# Side-chain swaps in a minibinder for a DUF4288 protein

The target is a DUF4288 domain-containing protein from Bacteroidota.

Target sequence: MKKITLYEFESPNIKISMKVYFNDRNELIFDGYDIGKTVNELMGDSDYEYQYTIQFEEAKKIANLFNVNIDEKIAFLKEIKSRFNENDAYSKFGRFMRENNIEFESFTWS

Starting binder sequence: QEESSLESLSPEERLVFFEIYVKMARRIVRSPLPLAEKLARIERLRRRYYRYAGSGDPLVARFDAELAEELAEQDRQ

Modelled complex:
Amino acid sequence: MKKITLYEFESPNIKISMKVYFNDRNELIFDGYDIGKTVNELMGDSDYEYQYTIQFEEAKKIANLFNVNIDEKIAFLKEIKSRFNENDAYSKFGRFMRENNIEFESFTWS
Amino acid sequence: QEESSLESLSPEERLVFFEIYVKMARRIVRSPLPLAEKLARIERLRRRYYRYAGSGDPLVARFDAELAEELAEQDRQ
């Protein structure tokens, strides 16, 4: 499967990576992690990983809102990138889904 | 032994560090924890953040106000 990078940041103190892709169960995954010295200070010595999991039928609602065919998966993922490509992508995508009644599961690991 | 100093963060690092704070604070607010525990955890998080980023930033103040409103809305439900 192909993963599309939404946002990347790298510096001596902070590294961030956010990607979207469809997994083997055809679920839309937003997967992000923040690592580095400053993250460890804020988190109490751990990295921060965060994820949305969206079932295919809910992802179809997103594709319809974007006027794209979800069967064109790479084009759909690139459309997500075109709208959510800054450091606040996780927060904005979550808000977008809530505002449009898109069901999703949200996980964080630390 | 040695403490990390966030006063050496670049302007770019400070922007992304703010969003990290935002994500963590929202995680606490939207958890199933009791209100008192949410407030205690947010206060500890805020103190860690301010130690390294400073406390006079209008963006932080605006976000803190939005966070308080979200908690108030939860409490009304």

Every structure and outcome here is a computed prediction, with no laboratory measurement behind it.

## Lysine in place of Glu12, tyrosine in place of Ile20

These swaps in the binder's first helix are strongly disfavored by the calculation, and the starting design remains the template, the best design so far and the basis for the next mutant. In the template, Glu12 rests against target Phe9, and Ile20 against target Asp34. The mutant cannot be placed on the target with confidence. A tyrosine ring may be too bulky at position 20, but the charge reversal at 12 could also be responsible.

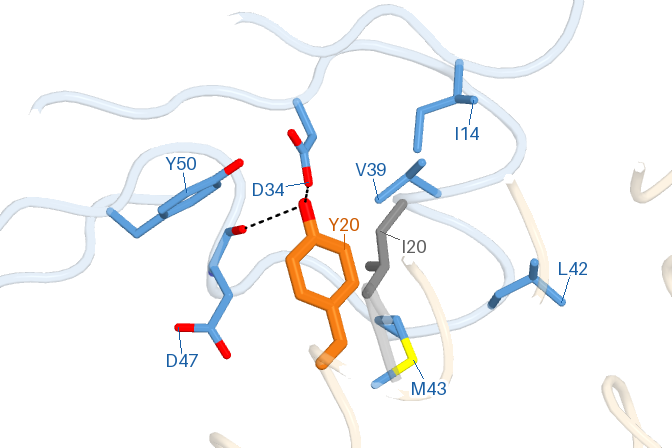
Tyrosine in place of Ile20 near target Asp34, Leu42 and Tyr50, with the old side chain gray, the new one orange and target residues blue. Each close-up shows one of several predicted models, with close polar atoms joined by dashes; the description keeps to bonds found in a majority of the models.

## Valine in place of Leu15, alanine in place of Val16

The predicted effect is negative. Binder position 15 only grazes target Asn87 with either side chain. Val16, however, nestles against target Phe9, Ile14, Ile16 and Asn87, and alanine's lone methyl group scarcely reaches this largely hydrophobic patch. Although the binder's Ile20 picks up target Leu42, the lost packing at 16 is the likely cost.

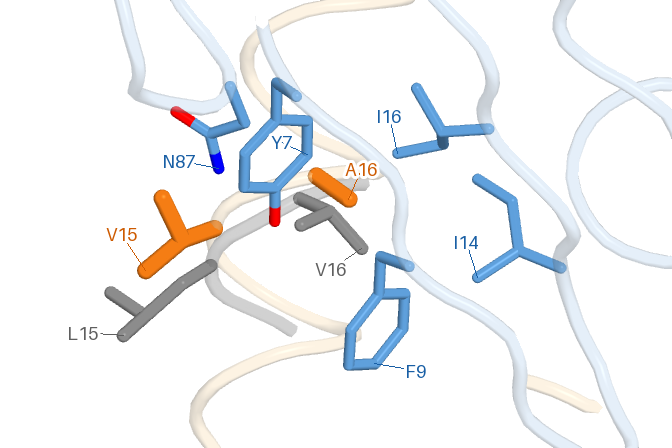
Alanine in place of Val16 and valine in place of Leu15, with target Phe9, Ile14, Ile16 and Asn87.

## Glutamate in place of Arg26, leucine in place of Tyr52

The calculation favors this mutant, which becomes the template. In the binder's first helix, Arg26 hydrogen-bonds to target Ser91, whereas glutamate only brushes Ser91 and Arg95. In the second helix, leucine trades Tyr52's hydrogen bond to target Glu41 for packing against Glu41 and Leu42.

Elsewhere, the backbone of binder Ser8 gains a hydrogen bond to target Asn13, and binder Arg30 settles against target Arg98. Better nonpolar contact may help, as may less positive charge near the target's arginines, but the two swaps cannot be credited separately.

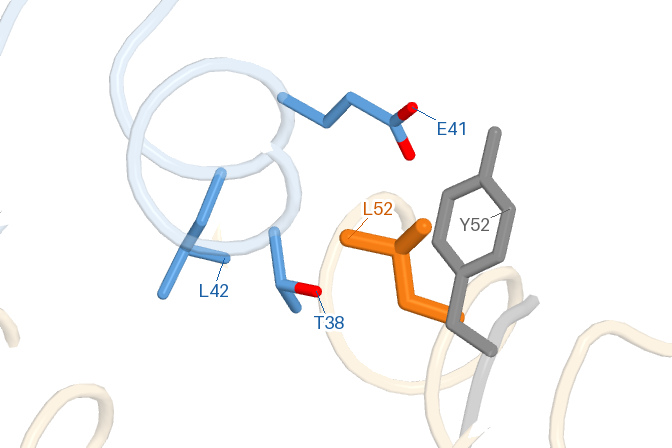
Leucine in place of Tyr52, beside target Thr38, Glu41 and Leu42.

## Glycine in place of Ser8, glutamate in place of Arg30

This pair is disfavored by the calculation. Glycine, in the binder's opening loop, keeps the backbone hydrogen bond to target Asn13. Glutamate removes a close approach of like charges between binder Arg30 and target Arg98, but it hardly reaches Arg98, so the packing there goes too. Binder Val16 also loses touch with target Ile14 and Asn87. Lost packing or a floppier loop may outweigh the relief from repulsion.

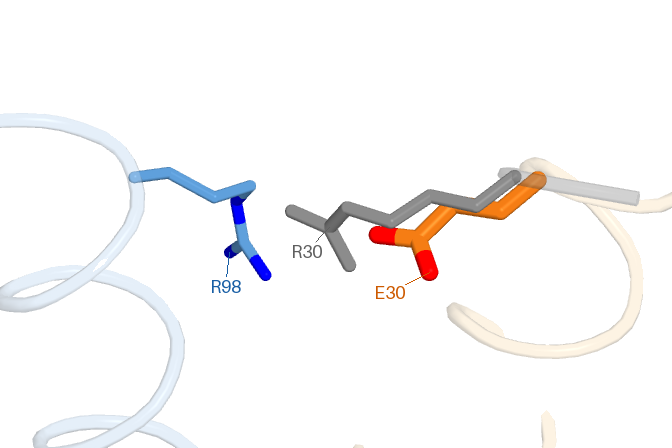
Glutamate in place of Arg30, with target Arg98.

## Isoleucine in place of Met24

Here the predicted effect is positive, and the swap is carried forward. Both side chains pack from the binder's first helix against target Leu42, Met43 and Tyr48. Around them, binder Leu6 touches target Thr38, while binder Lys23 gains a hydrogen bond to target Tyr50 and stops packing on Tyr48. With the partners at position 24 unchanged, the reason is uncertain; a stiffer, branched side chain may fit this hydrophobic surface more snugly than flexible methionine.

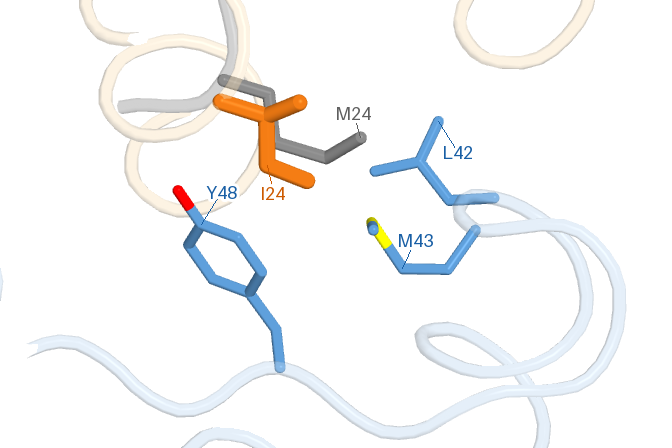
Isoleucine in place of Met24, with target Leu42, Met43 and Tyr48.

## Threonine in place of Ile20, glycine in place of Arg27

The mutant is favored by the calculation, and both swaps enter the template. Binder Ile20 lays a purely nonpolar side chain against the charged target residue Asp34. Threonine, also branched, keeps that packing and adds a hydrogen bond through its hydroxyl group.

Glycine gives up Arg27's packing and hydrogen bond with target Thr108 and merely skims Tyr48. Binder Leu6 and Leu52 also lose their contacts with target Thr38 and Leu42, respectively. A polar partner for Asp34 is an attractive explanation for the gain, though neither swap is tested alone.

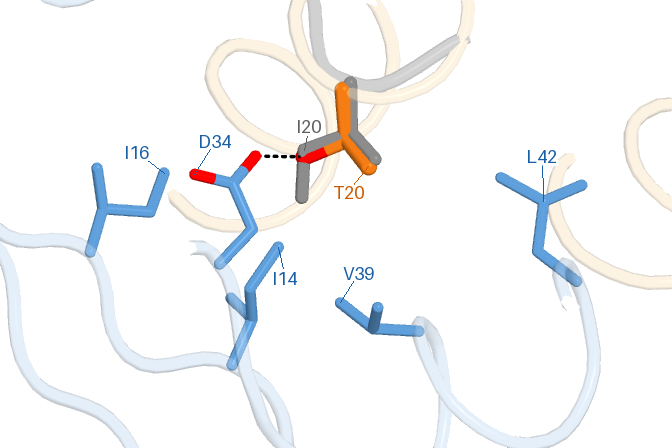
Threonine in place of Ile20, with target Asp34, Ile14, Ile16 and Leu42.

## Arginine in place of Lys23, histidine in place of Tyr49

The calculation disfavors these swaps. The template's Lys23, in the first helix, forms a salt bridge with target Asp34, hydrogen-bonds to Tyr50 and packs against Tyr50 and Tyr90; its backbone hydrogen-bonds to target Tyr48. Arginine keeps most of this and reaches target Met18 and the Asn87 backbone, but the bond to Tyr48 disappears.

Binder Glu19 meanwhile loses its hydrogen bond to target Ser91 and sits close to the like-charged Asp88. Histidine, in the second helix, makes fuller contact with target Leu42 than Tyr49 does. Arginine's broader tip may disturb its neighbors, although histidine could share the blame.

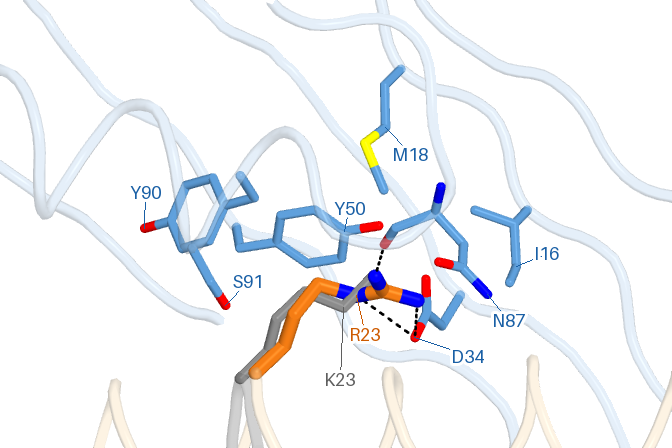
Arginine in place of Lys23, with target Met18, Asp34, Tyr50, Asn87 and Tyr90.

## Methionine in place of Leu9, leucine in place of Lys23

The predicted effect is strongly negative. Leucine at binder position 23 still packs against target Tyr50 and Tyr90, but the salt bridge and hydrogen bonds are gone. In the binder's loop, methionine loosens Leu9's contact with target Asn13, and binder Glu13 loses part of its hold on that residue as well. Leaving target Asp34 without a positive partner is probably a major cost.

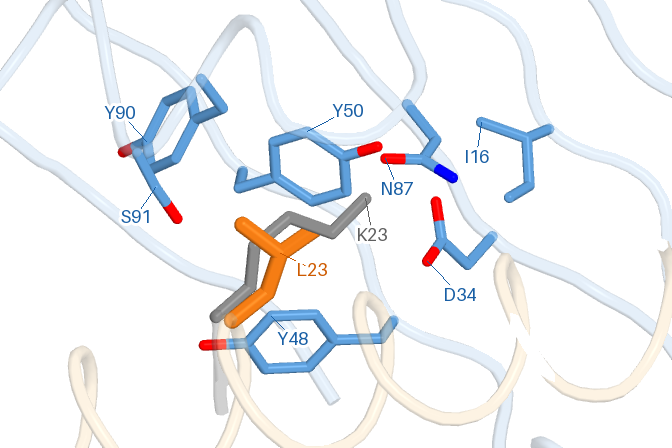
Leucine in place of Lys23, with target Asp34, Tyr48, Tyr50 and Tyr90.

## Leucine in place of Ser4

The predicted effect is essentially neutral, so the template keeps serine. Ser4, in the binder's opening loop, has no lasting contact with the target, whereas leucine leans on target Lys37 and Thr38. Binder Thr20 shifts its packing from target Asp34 to Leu42, which binder Tyr49 also contacts. Added contact from a presumably mobile tail need not improve a design.

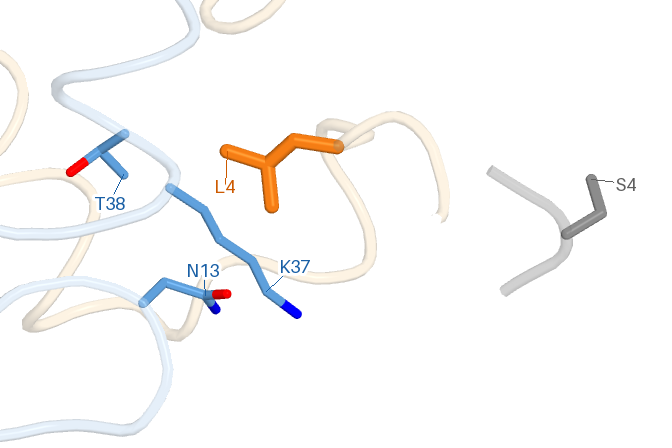
Leucine in place of Ser4 near target Lys37 and Thr38, with the old binder laid onto the new pose.

## Tryptophan in place of Leu15, tyrosine in place of Val16

These swaps are heavily disfavored by the calculation. Tryptophan finds no stable contact, losing even Leu15's light touch on target Asn87. Tyrosine keeps all of Val16's partners and adds packing and a hydrogen bond with target Tyr7.

Its neighbors change, however: binder Glu13 leaves target Phe9, and binder Glu19 exchanges its contacts with target Asp88 and Ser91 for a hydrogen bond to Asn87. The large ring may crowd the interface. Together with the alanine mutant, this suggests that position 16 suits something of valine's size, though both mutants also alter position 15.

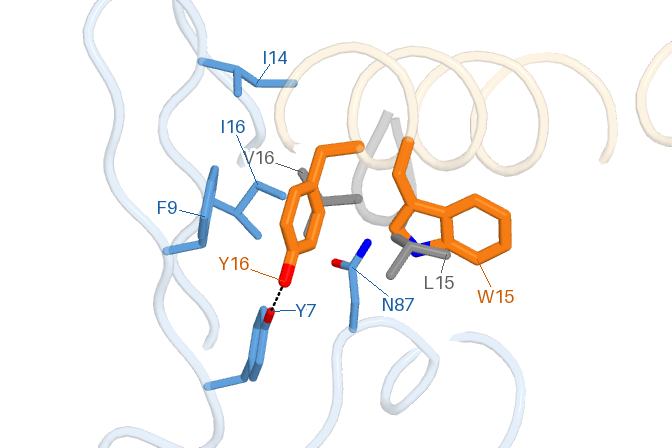
Tyrosine in place of Val16 and tryptophan in place of Leu15, with target Tyr7, Phe9, Ile14 and Asn87.

## Glutamine in place of Glu13, serine in place of Thr20

For this mutant the predicted effect is negative. Binder Glu13 lies along target Phe9, Ser11, Asn13 and Ile14, hydrogen-bonding to Ser11 and to both the side chain and backbone of Asn13. Glutamine retains only the packing on Phe9 and Ser11, and binder Leu9 slips off Asn13. A carboxylate, with both oxygens able to accept hydrogen bonds, seems better suited to this target loop. Serine preserves Thr20's hydrogen bond to target Asp34 but, lacking the methyl group, loses the packing, which may add to the cost.

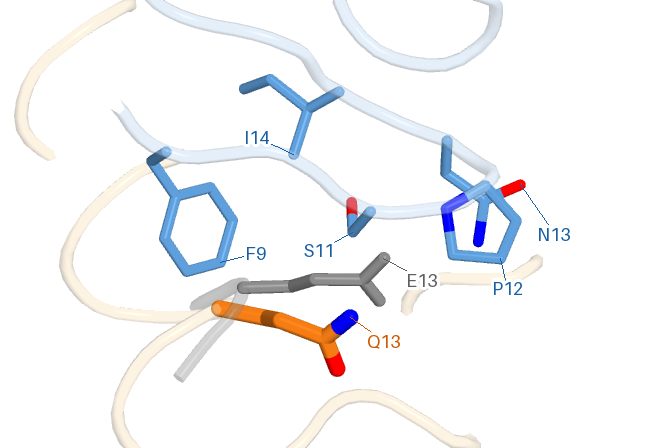
Glutamine in place of Glu13, with target Phe9, Ser11, Asn13 and Ile14.

## Aspartate in place of Glu7, lysine in place of Glu19

The pair is disfavored by the calculation. Glu7, in the binder's loop, has only a faint contact with target Asn13, which the shorter aspartate loses. Binder Glu19 packs against target Asn87 and Asp88 and hydrogen-bonds to Ser91. Lysine might seem a natural partner for Asp88, yet it forms no salt bridge and keeps only the Asn87 contact. The lost interactions at 19 are the likelier cause.

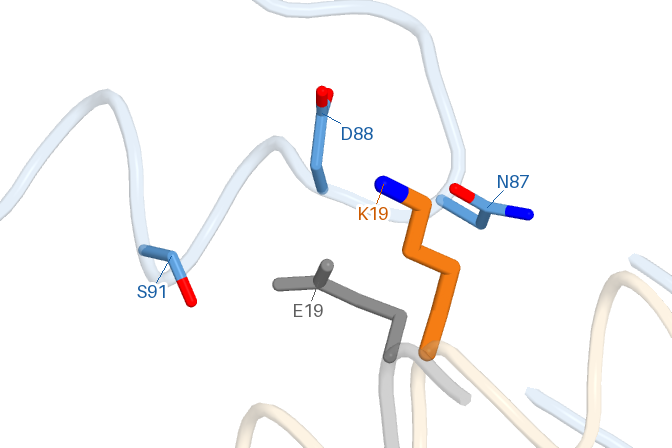
Lysine in place of Glu19, with target Asn87, Asp88 and Ser91.

## Alanine in place of Ser8, glutamate in place of Lys23

A large negative effect is predicted. Binder position 8 just brushes target Asn13 before and after. At 23, glutamate puts a negative charge beside target Asp34, turning attraction into repulsion, and of lysine's other contacts only the packing on target Tyr90 survives. That reversal probably accounts for most of the loss.

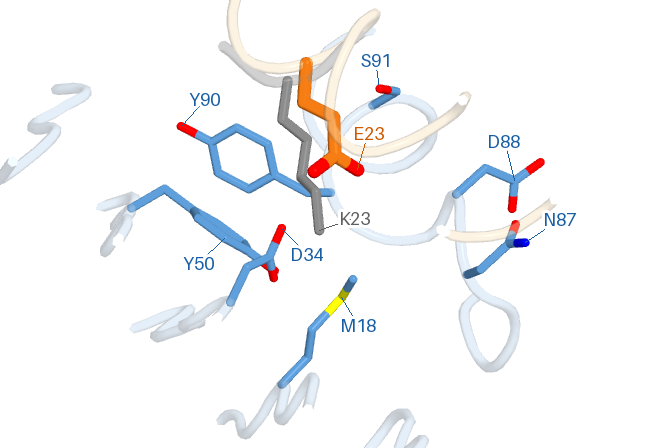
Glutamate in place of Lys23, with target Asp34, Tyr50 and Tyr90.

## Glutamine in place of Lys23, methionine in place of Arg48

The calculation strongly disfavors this mutant. Neutral glutamine leaves target Asp34 and Tyr50 and hydrogen-bonds instead to the backbone of target Asn87, Tyr90 and Ser91. In the binder's second helix, methionine keeps Arg48's packing on target Leu42 but cannot replace its hydrogen bond to that residue's backbone.

The whole binder shifts: its opening loop meets target Lys37, Thr38 and Glu41, while its Val16 pulls away from target Ile14 and Ile16. The new hydrogen bonds apparently cannot make up for the lost anchors.

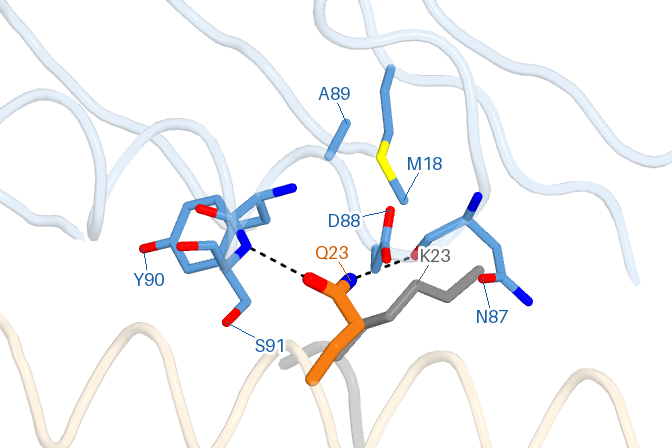
Glutamine in place of Lys23 near target Asn87, Tyr90 and Ser91, with the old binder laid onto the new pose.

## Tyrosine in place of Glu19, asparagine in place of Arg30

Together these swaps have a negative predicted effect. Tyrosine preserves Glu19's packing against target Asn87 and Asp88 but, like lysine, makes no hydrogen bond to Ser91. Asparagine, like glutamate at binder position 30, falls almost out of reach of target Arg98. Either loss could matter, and renewed contact between binder Leu52 and target Leu42 does not compensate.

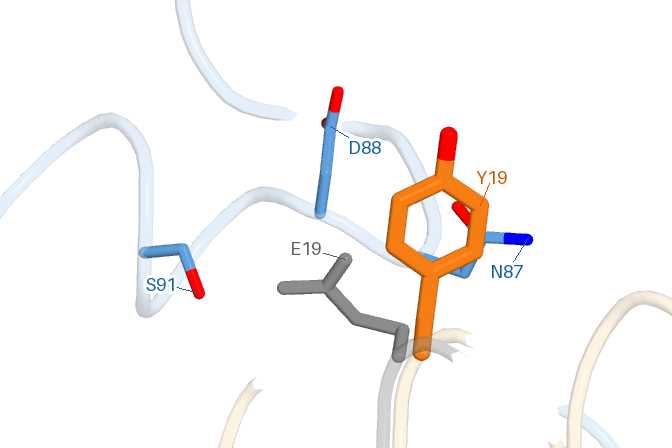
Tyrosine in place of Glu19, with target Asn87, Asp88 and Ser91.

## Tyrosine in place of Phe17, tyrosine in place of Arg48

This combination is sharply disfavored by the calculation. In the template, Phe17 packs against target Ile14, Thr38 and Leu42, and Arg48 holds Leu42 through packing and a hydrogen bond to its backbone. No reliable arrangement emerges for the mutant, so explanations are tentative. An added hydroxyl may fit poorly in Phe17's largely nonpolar site, and a rigid ring may be unable to mimic arginine.

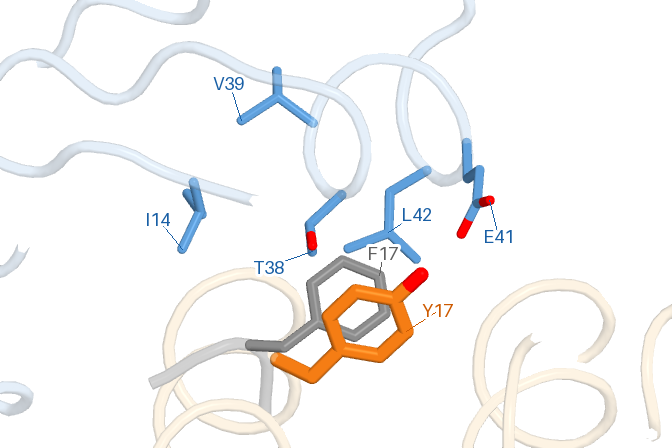
Tyrosine in place of Phe17, with target Ile14, Thr38 and Leu42.

## Isoleucine in place of Glu12, proline in place of Lys23

The predicted effect is large and negative. The template's Glu12 contacts target Phe9 and its Lys23 pairs with target Asp34, but the mutant's position on the target is too uncertain for comparison. Proline removes the positive charge and tends to break a helix, making it the stronger suspect, though isoleucine is not cleared.

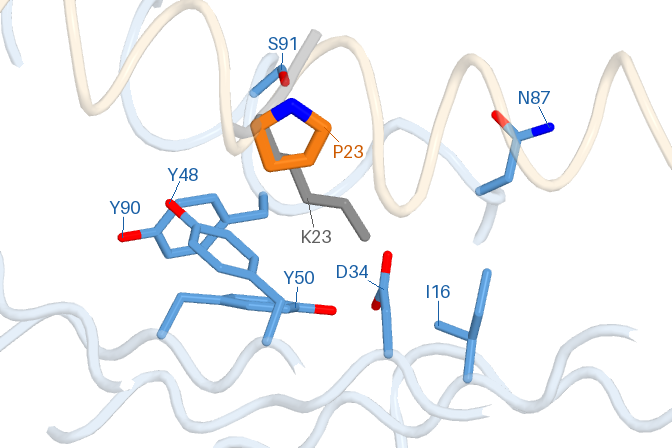
Proline in place of Lys23 near target Asp34, Tyr50 and Tyr90, with the mutant laid onto the template's pose.

## Proline in place of Glu3

The calculation is about indifferent to this swap, and it is not carried forward. Glu3, in the binder's opening loop, makes no consistent target contact, and proline only grazes target Glu41. There is no helix to break here and seemingly little interaction to gain or lose.

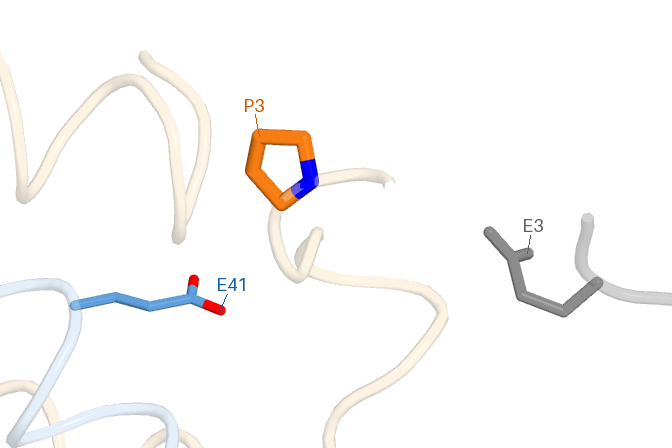
Proline in place of Glu3 near target Glu41, with the old binder laid onto the new pose.

## Phenylalanine in place of Lys23

On its own, this swap is strongly disfavored by the calculation. An aromatic ring might look at home beside target Tyr50 and Tyr90, but it cannot supply lysine's salt bridge to Asp34 or its hydrogen bond to Tyr50, and no trustworthy complex is predicted. With nothing else changed, this is the clearest evidence that binder Lys23 matters. Its charge and slender shape probably both contribute.

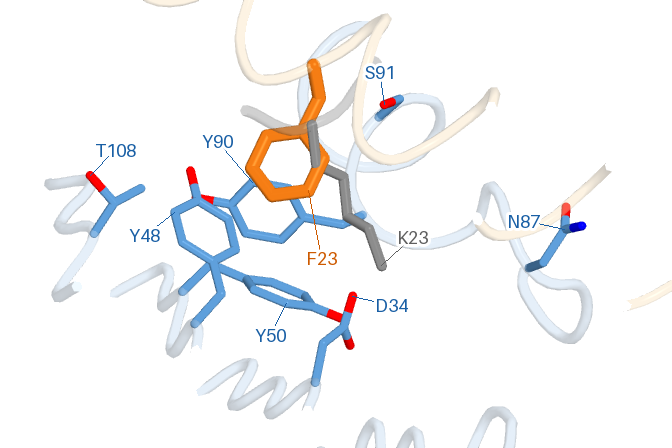
Phenylalanine in place of Lys23, with target Asp34, Tyr48, Tyr50 and Tyr90.

## The resulting design

The best design overall has threonine in place of Ile20, isoleucine in place of Met24, glutamate in place of Arg26, glycine in place of Arg27 and leucine in place of Tyr52. The calculation favors it by a wide margin over the starting binder and models its interface with confidence.

Final binder sequence: QEESSLESLSPEERLVFFETYVKIAEGIVRSPLPLAEKLARIERLRRRYYRLAGSGDPLVARFDAELAEELAEQDRQ

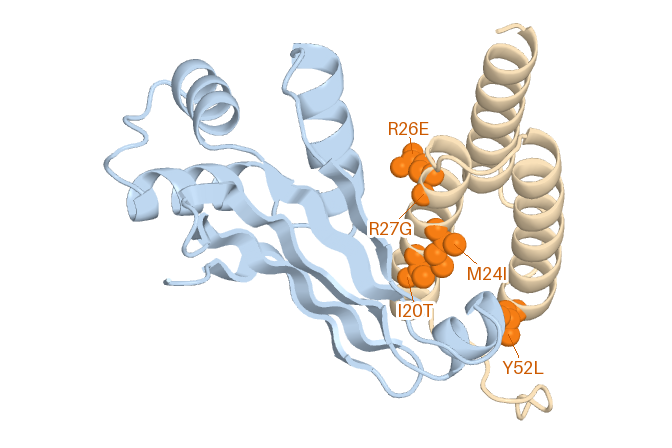
The whole final complex, with the target pale blue, the binder pale orange and side chains that differ from the start as orange spheres.

## What this target wants from a binder

The predictions favor an interface carried mainly by the binder's first helix, with Lys23 reaching past the target's tyrosines to Asp34. Every mutant lacking that lysine fares worse, even the one with arginine. Nearby, they favor a small, branched hydrogen-bond donor, Thr20, facing the same aspartate. Glutamates are preferred at binder position 13, for target Ser11 and Asn13, and at 19, for target Ser91.

The favored nonpolar contacts are closely sized: binder Val16 against target Phe9, Ile14 and Ile16; binder Phe17 against target Ile14, Thr38 and Leu42; and binder Ile24 against target Leu42, Met43 and Tyr48. From the second helix, Leu45 and Arg48 support the contact with target Leu42, and Leu52 rests on target Glu41.

The predictions argue against neutral or acidic residues at binder position 23, tyrosine at 16, 17 or 20, alanine at 16, and shortening Arg30 merely to relieve repulsion. The swaps at tail positions 3 and 4 offer little. Most of these preferences come from paired swaps and remain inferences; Ile24 and Lys23 have the most direct support.